# Mutating a minibinder against an Arthrobacter globin

The binder covered a largely hydrophobic surface of a globin from Arthrobacter. Aromatic and aliphatic side chains from several helices made up much of it, bordered by a long loop in which arginines mingled with nonpolar residues. All structures and binding effects described here were predicted by computation rather than measured.

Target sequence: MDPAGTAADGAEVTTEADYSDTFYGQVGGHETFKKIIHVFYQGIAADPVLRAMYAEEDLGPAEHRMLMFIEQYWGGPRTYLEERGHPRLRMRHVPFAITPEARDRWLAAMRAGLDAVEISPLHEATLWDYLERAAASLVNAPSDPSQTLR

Starting binder, 67 residues: QSILERLRELMREDQPPKAAAVLMFFFDFFAGADGDDEGDDEEEEEDRALERLMEEFFDKYSDRLQQ

Folding the sequences together gives this model.
């Protein structure tokens, strides 16, 4: 038993999650992602094409789940798995048929979210490249990007 | 086809951005739709399978430190 515990810095570790080694922590953690995702969902709500894709009258729960997902993906807390509960595939038949236009509008809303925060150009590029690739994979019309010339 | 089959395929091919997009799409669009079914054992098994895949996904891909 160590009396140094009375002056120990260890008690402070339990109240200060250390994410300094994660992308999440390096870009500013919860407050950065919260702002990005909030502005993103404001864009969704204001875009008739995107808004029509959500059945919910209140987008708040969707915003919260998306925030928890992206935070955990980039190395933040495991709140998504702990708070989401067990998934229910009751609407598994609903297609996620995303057109290239919907993808582009989705990316524009996310761009606005990224523009609302101040992060380094390198971190911004890393996050944007991921989001752009993720959004491209949502398109349910198989096509080679080189074949979609305008 | 199904979200579950698509996620398994993407994880088998080691394509984290596509797997993440399917999960994000699932929770952006499907989260409030699970309230009308109780007692179908096959659907409950699919829900458990999705839960395991989501845990596996995060165990495999969620700690993305910058290169």
């Amino acid at each position: 038993m160590d009396p140094a515990g009375t002056a120990a810095d260890g008690a402070e570790v339990t109240t200060e999650a250390d994410y300094s080694d994660t992308f999440y922590g390096q870009v500013g953690g919860h407050e950065t992602f919260k702002k990005i995702i909030h502005v993103f969902y404001q864009g969704i709500a204001a875009d008739p094409v995107l808004r029509a894709m959500y059945a919910e009258e209140d987008l708040g729960p969707a915003e919260h789940r998306m925030l928890m997902f992206i935070e955990q993906y980039w190395g933040g807390p495991r709140t998504y798995l702990e708070e989401r509960g067990h998934p229910r595939l009751r609407m598994r038949h609903v297609p996620f048929a995303i057109t290239p236009e919907a993808r582009d509008r989705w990316l524009a809303a996310m761009r606005a979210g990224l523009d609302a925060v101040e992060i380094s150009p390198l971190h911004e590029a890393t996050l944007w490249d991921y989001l752009e690739r993720a959004a491209a994979s949502l398109v349910n019309a198989p096509s080679d990007p080189s074949q979609t010339l305008r | 086809q199904s979200i579950l089959e698509r996620l398994r395929e993407l994880m088998r091919e080691d394509q984290p951005p596509k797997a993440a997009a399917v999960l994000m799409f699932f929770f952006d669009f499907f989260a409030g739709a699970d309230g009308d079914d109780e007692g179908d054992d096959e659907e409950e098994e699919e829900d458990r399978a999705l839960e395991r895949l989501m845990e596996e996904f995060f165990d495999k891909y969620s700690d993305r430190l910058q290169q």

The binder's second helix laid Leu23, Met24, Phe25 and Phe27 across a patch that included target Met66, Phe69, Tyr80 and Leu138. Its third helix ran from the target loop's Arg88 and Arg92 toward target Tyr73. Each candidate was made from the parent sequence, meaning the best design up to that point. Mutated positions always belong to the binder.

## Phe26→Gly and Phe30→Tyr

Binder Phe26 had rested on target Pro87 and Leu89, and binder Phe30 on target Met91. Changing them to glycine and tyrosine was predicted to destabilize the complex. No reliable binding arrangement emerged, so the cause was uncertain, although glycine both removes packing surface and tends to weaken helices.

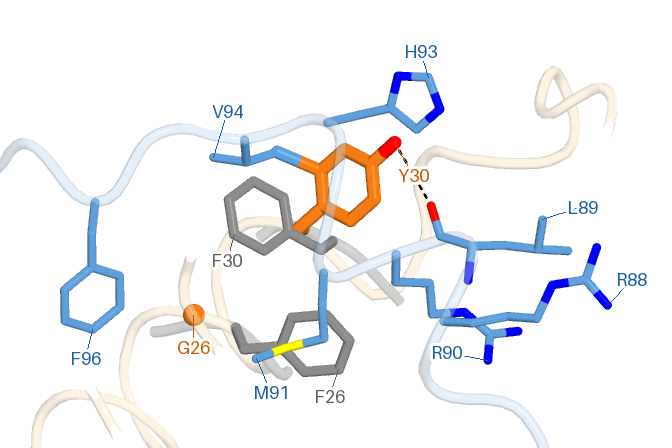
Phe26→Gly and Phe30→Tyr, with old side chains gray, new ones orange and target residues, including Leu89, Met91 and Val94, blue. Only one of the repeated predictions is pictured each time, with dashes for its possible hydrogen bonds; a bond that most other predictions lack is treated as absent in the text.

## Phe58→Tyr and Ser62→Lys

In the third helix, Phe58 lay among target Phe69, Gln72, Tyr80 and Leu81, while Ser62 grazed target Tyr73. The candidate with tyrosine and lysine was inferior by the score and could not be placed confidently. An added hydroxyl may have been costly in that mostly nonpolar setting.

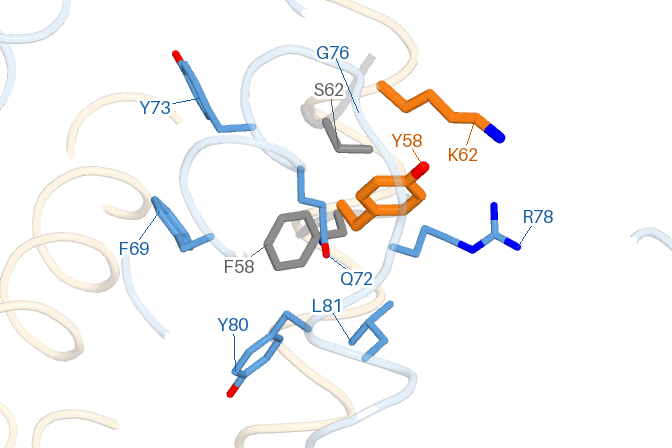
Phe58→Tyr and Ser62→Lys beside target Phe69, Gln72, Tyr73 and Tyr80.

## Phe30→Ala and Met54→Tyr

Phe30, in the loop after the second helix, touched target Met91; Met54, in the third helix, touched target Tyr80, Arg84 and Pro87. Substituting alanine and tyrosine was expected to enhance affinity greatly, and this candidate became the parent sequence.

The binder shifted. Its Ala30 met target Leu89 and formed a backbone-to-backbone hydrogen bond with target Arg90. Binder Tyr54 hydrogen-bonded to target Gln72 and lay against Tyr80 and Leu81. Elsewhere, binder Leu4, Met24 and Phe25 reached target Met91, Trp106 and Val94, respectively, while contacts with target Tyr130 and Ser137 were lost. Plausibly alanine let the loops approach while tyrosine combined packing with a polar anchor, but neither mutation was tested alone.

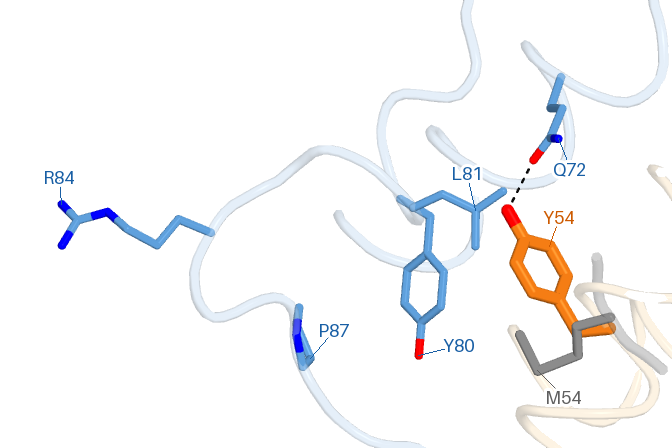
Met54→Tyr with target Gln72, Tyr80, Leu81, Arg84 and Pro87.

## Leu23→Ala and Phe25→Leu

Both mutations shrank second-helix side chains. Leu23 had contacted target Phe69, and Phe25 had nestled among target Val94, Pro95, Ile98 and Leu138. Predicted affinity decreased sharply. The binder moved, putting Ala23 on target Leu138 and Leu25 on target Met66 and Phe69. This exchange of partners suggested that the larger residues had helped hold the helix in register.

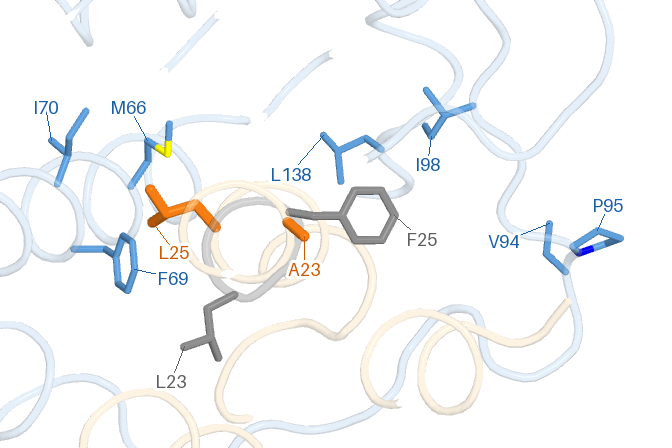
Leu23→Ala and Phe25→Leu amid target Met66, Phe69, Val94 and Leu138.

## Gln1→His and Ala30→Asp

Gln1 had no persistent partner, whereas Ala30 sat against target Leu89 and the Arg90 backbone. With histidine and aspartate, the candidate was expected to be a much weaker binder. Its placement was unresolved; a charge at the close approach between loops seemed the likelier problem.

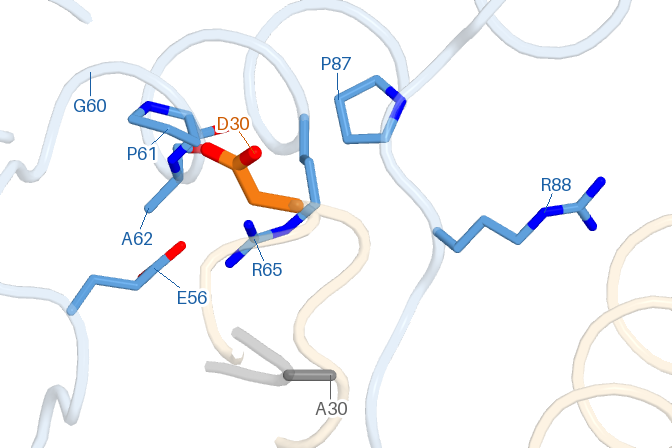
Ala30→Asp, laid onto the parent's pose, near target Glu56, Arg65, Pro87 and Arg88.

## Ala20→Leu and Glu43→Ala

Second-helix Ala20 touched target Tyr73, and third-helix Glu43 only brushed target Arg92. Leucine and alanine in their places were predicted to destabilize the complex severely. No dependable pose explained this, though leucine may have needed more room than the target's aromatic wall allowed.

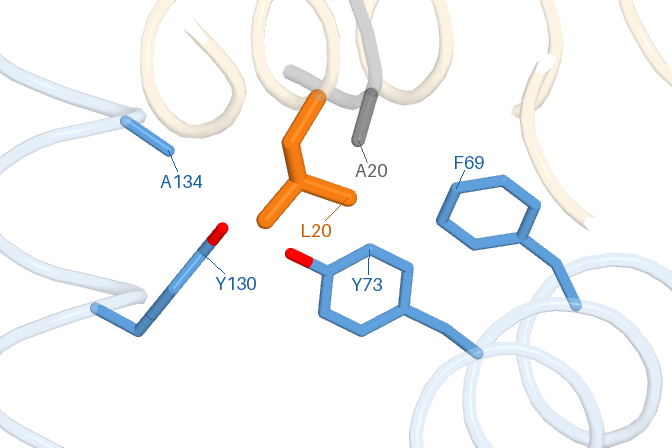
Ala20→Leu with target Phe69, Tyr73, Tyr130 and Ala134.

## Phe26→Glu and Gln66→Val

Phe26 now rested on target Met91 and Val94. Near the binder's end, Gln66 lay against target Trp74 and hydrogen-bonded to the backbones of target Phe23 and Trp74. The glutamate and valine candidate was far inferior by the score.

Glu26 merely skimmed the target loop, and Val66 made only glancing contact around target Phe23 and Gly75. Binder Phe25 and Phe29 also lost target Pro95. A carboxylate probably suited the nonpolar patch poorly, and valine's side chain could not replace glutamine's hydrogen bonds.

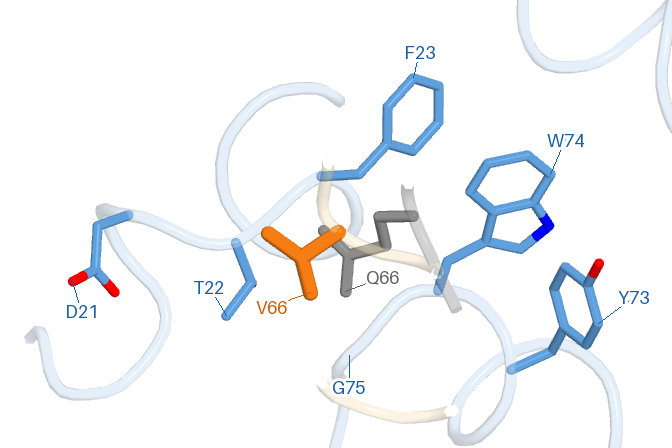
Gln66→Val near target Asp21, Thr22, Phe23, Trp74 and Gly75.

## Met24→Trp and Phe27→Ile

Met24 reached among target Met66, Phe69, Ile70 and Trp106; Phe27 spanned target Arg65, Phe69, Tyr80 and Leu89. Tryptophan and isoleucine were expected to reduce affinity greatly.

In a shifted pose, Trp24 traded target Ile70 and Trp106 for Met110 and Leu131. Ile27 kept the backbone hydrogen bond to target Arg65 but missed Tyr80 and Leu89. A rigid indole may have fitted less readily than flexible methionine, while isoleucine lacked the ring's reach.

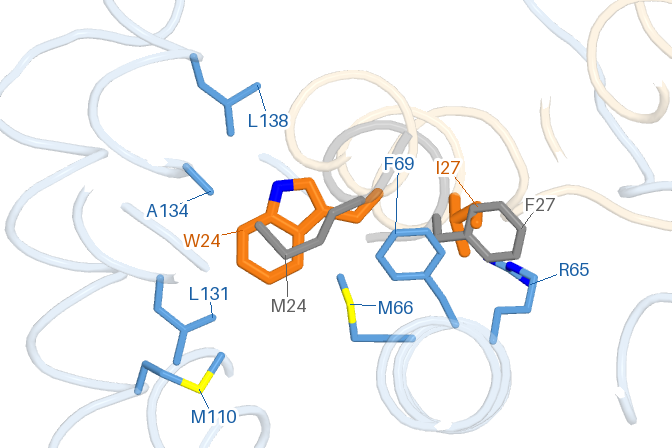
Met24→Trp and Phe27→Ile with target Arg65, Met66, Phe69, Met110 and Leu131.

## Leu50→Asp and Gln66→Leu

Third-helix Leu50 covered target Leu89 and Met91, and Gln66 bonded to the target backbone at Phe23 and Trp74. With aspartate and leucine there, predicted affinity decreased steeply, and no trustworthy pose remained. Charge against a hydrophobic patch and loss of the glutamine amide could each have contributed.

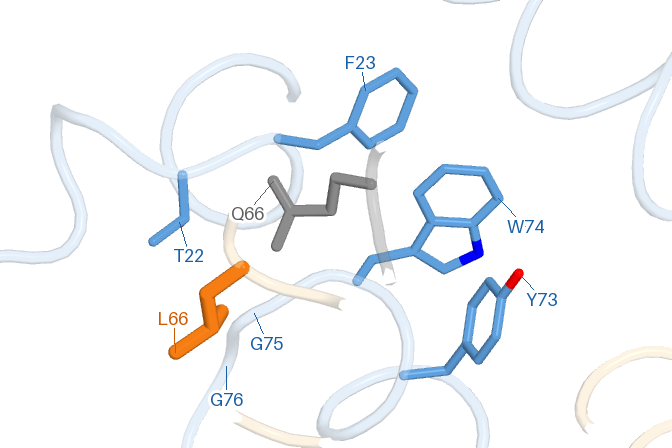
Gln66→Leu, laid onto the parent's pose, beside target Phe23, Tyr73 and Trp74.

## Phe27→Val and Glu38→Asp

Phe27 bridged from target Arg65 and Phe69 to Tyr80 and Leu89, while loop residue Glu38 grazed target Arg90 and Arg92. Shortening them to valine and aspartate was expected to give a weaker binder.

Val27 contacted target Arg65, Met66 and Phe69 but, like isoleucine, missed Tyr80 and Leu89, again suggesting that reach mattered. Asp38 found no lasting partner, and binder Glu51 and Tyr54 lost their hydrogen bonds to target Tyr80 and Gln72.

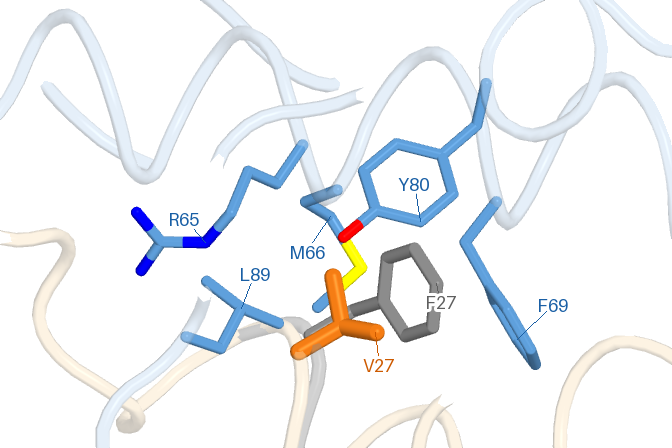
Phe27→Val among target Arg65, Met66, Phe69, Tyr80 and Leu89.

## Arg6→His and Ala30→Val

First-helix Arg6 no longer had a steady target contact; Ala30 adjoined target Leu89 and Arg90. Histidine and valine were predicted to destabilize the complex strongly.

His6 remained unengaged. Val30 touched target Leu89 and Val94 but lacked the backbone bond to Arg90, and binder Phe27 lost its bond to target Arg65. Branching may have held the loops apart, consistent with the other candidates carrying something larger than alanine here.

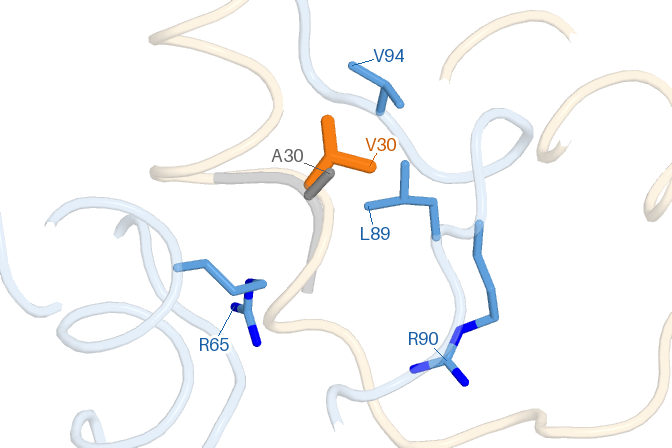
Ala30→Val with target Arg65, Leu89, Arg90 and Val94.

## Ala20→Gly and Ala31→Pro

Ala20 contacted target Tyr73. Loop residue Ala31 touched target Glu56 and His93 and shared a backbone hydrogen bond with target Arg90. The glycine and proline candidate was superior by the score and became the parent sequence.

Gly20 only brushed target Phe69, Tyr73 and Tyr130. Pro31 kept the Glu56 contact and Arg90 bond. Binder Ala33, Asp47 and Phe57 gained packing against target Arg90, Arg88 and Tyr73, respectively, although binder Asp37 lost a backbone bond to target Arg92. Proline may have stiffened the loop, and glycine may have eased crowding; their contributions were not separated.

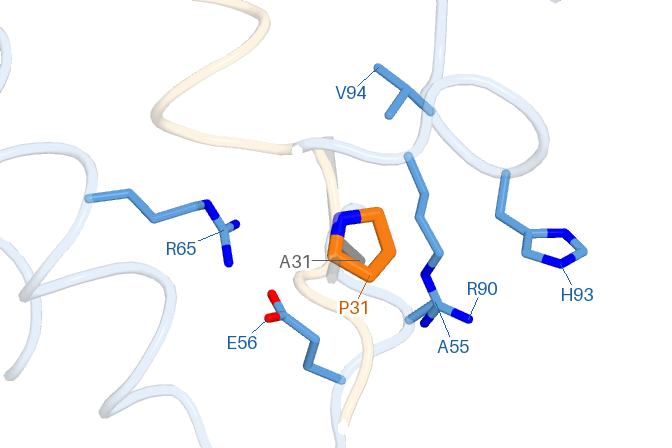
Ala31→Pro near target Glu56, Arg65, Arg90 and His93.

## Leu23→Glu and Gln67→Ser

Leu23 leaned on target Phe69, while terminal Gln67 had no regular partner. Glutamate and serine were expected to reduce affinity substantially. The binder's position became uncertain, perhaps because a carboxylate is costly to bury against an aromatic ring.

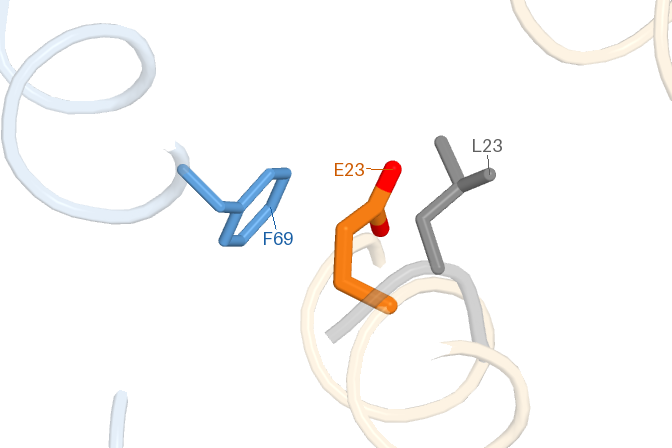
Leu23→Glu beside target Phe69.

## Leu4→Arg and Ala21→Glu

These mutations put charges where Leu4 had met target Met91 and Ala21 had met target Ala134 and Leu138. The candidate was far inferior by the score and yielded no convincing pose. Those nonpolar partners probably offered little compensation for stripping water from charged groups.

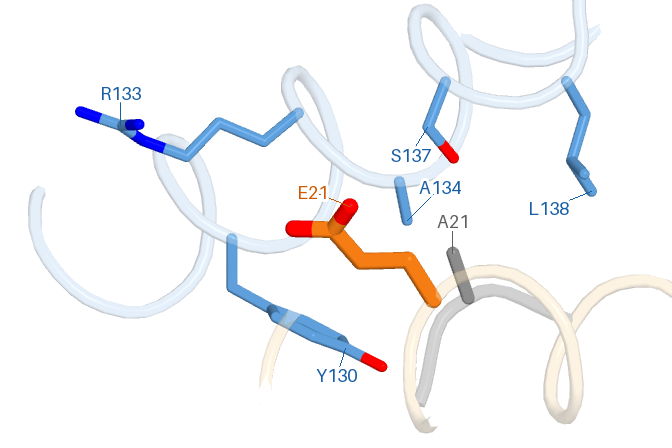
Ala21→Glu with target Tyr130, Arg133, Ala134, Ser137 and Leu138.

## Gly20→Arg and Ala33→Glu

Gly20 lay lightly against target Phe69, Tyr73 and Tyr130, and loop residue Ala33 touched target Arg90. With arginine and glutamate, predicted affinity decreased markedly. No reliable contacts were available to explain it, but arginine, like leucine earlier, may have been too bulky for position 20.

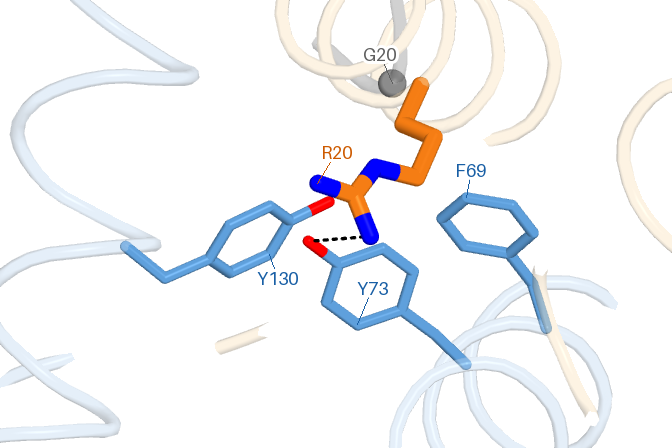
Gly20→Arg with target Phe69, Tyr73 and Tyr130.

## Leu4→Lys and Phe26→Trp

Leu4 and Phe26 shared target Met91, with Phe26 also touching target Val94. Lysine and tryptophan were predicted to destabilize the complex.

Lys4 scarcely reached target Met91, and Trp26 settled on target Leu89 instead. Binder Leu50 lost its packing there, binder Glu51 lost its bond to the Leu89 backbone, and binder Phe25 left target Val94. The larger ring may have displaced its neighbors.

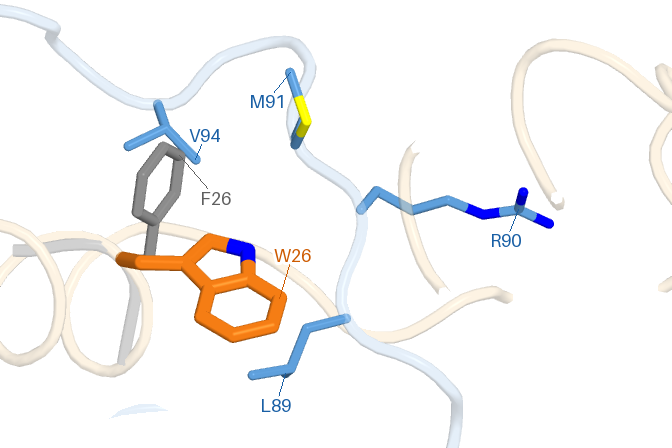
Phe26→Trp with target Leu89, Arg90, Met91 and Val94.

## The resulting design

The best design carried Ala20→Gly, Phe30→Ala, Ala31→Pro and Met54→Tyr. It was far superior to the start by the score, with a confidently predicted interface.

Final sequence: QSILERLRELMREDQPPKAGAVLMFFFDFAPGADGDDEGDDEEEEEDRALERLYEEFFDKYSDRLQQ

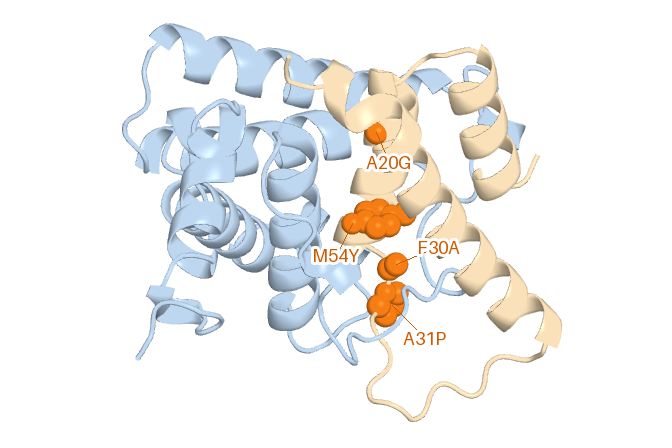
The whole final complex, with the target pale blue, the binder pale orange and side chains that differ from the start as orange spheres.

## What this target wanted from a binder

Because mutations came in pairs, preferences at single positions remained inferences. The predictions favored a hydrophobic second helix: Leu23 on target Phe69, flexible Met24 reaching target Trp106, and phenylalanines at 25, 26 and 27 engaging the target's loop and adjoining helices. Nonpolar Leu4 and Leu50 covered target Met91. Binder Asp28, never varied, hydrogen-bonded to target Tyr41, Tyr54 and Trp106.

They also favored small residues at binder positions 20, 21 and 30, followed by Pro31 with its backbone bonded to target Arg90. In the third helix, binder Tyr54 supplied a ring and a hydrogen bond to target Gln72, Phe58 covered target Phe69 and Tyr73, and acidic residues faced the target loop's arginines.

The predictions disfavored charges at nonpolar contacts, bulk at 20 or 30, tryptophan at 24 or 26, and smaller replacements for the phenylalanines at 25 to 27.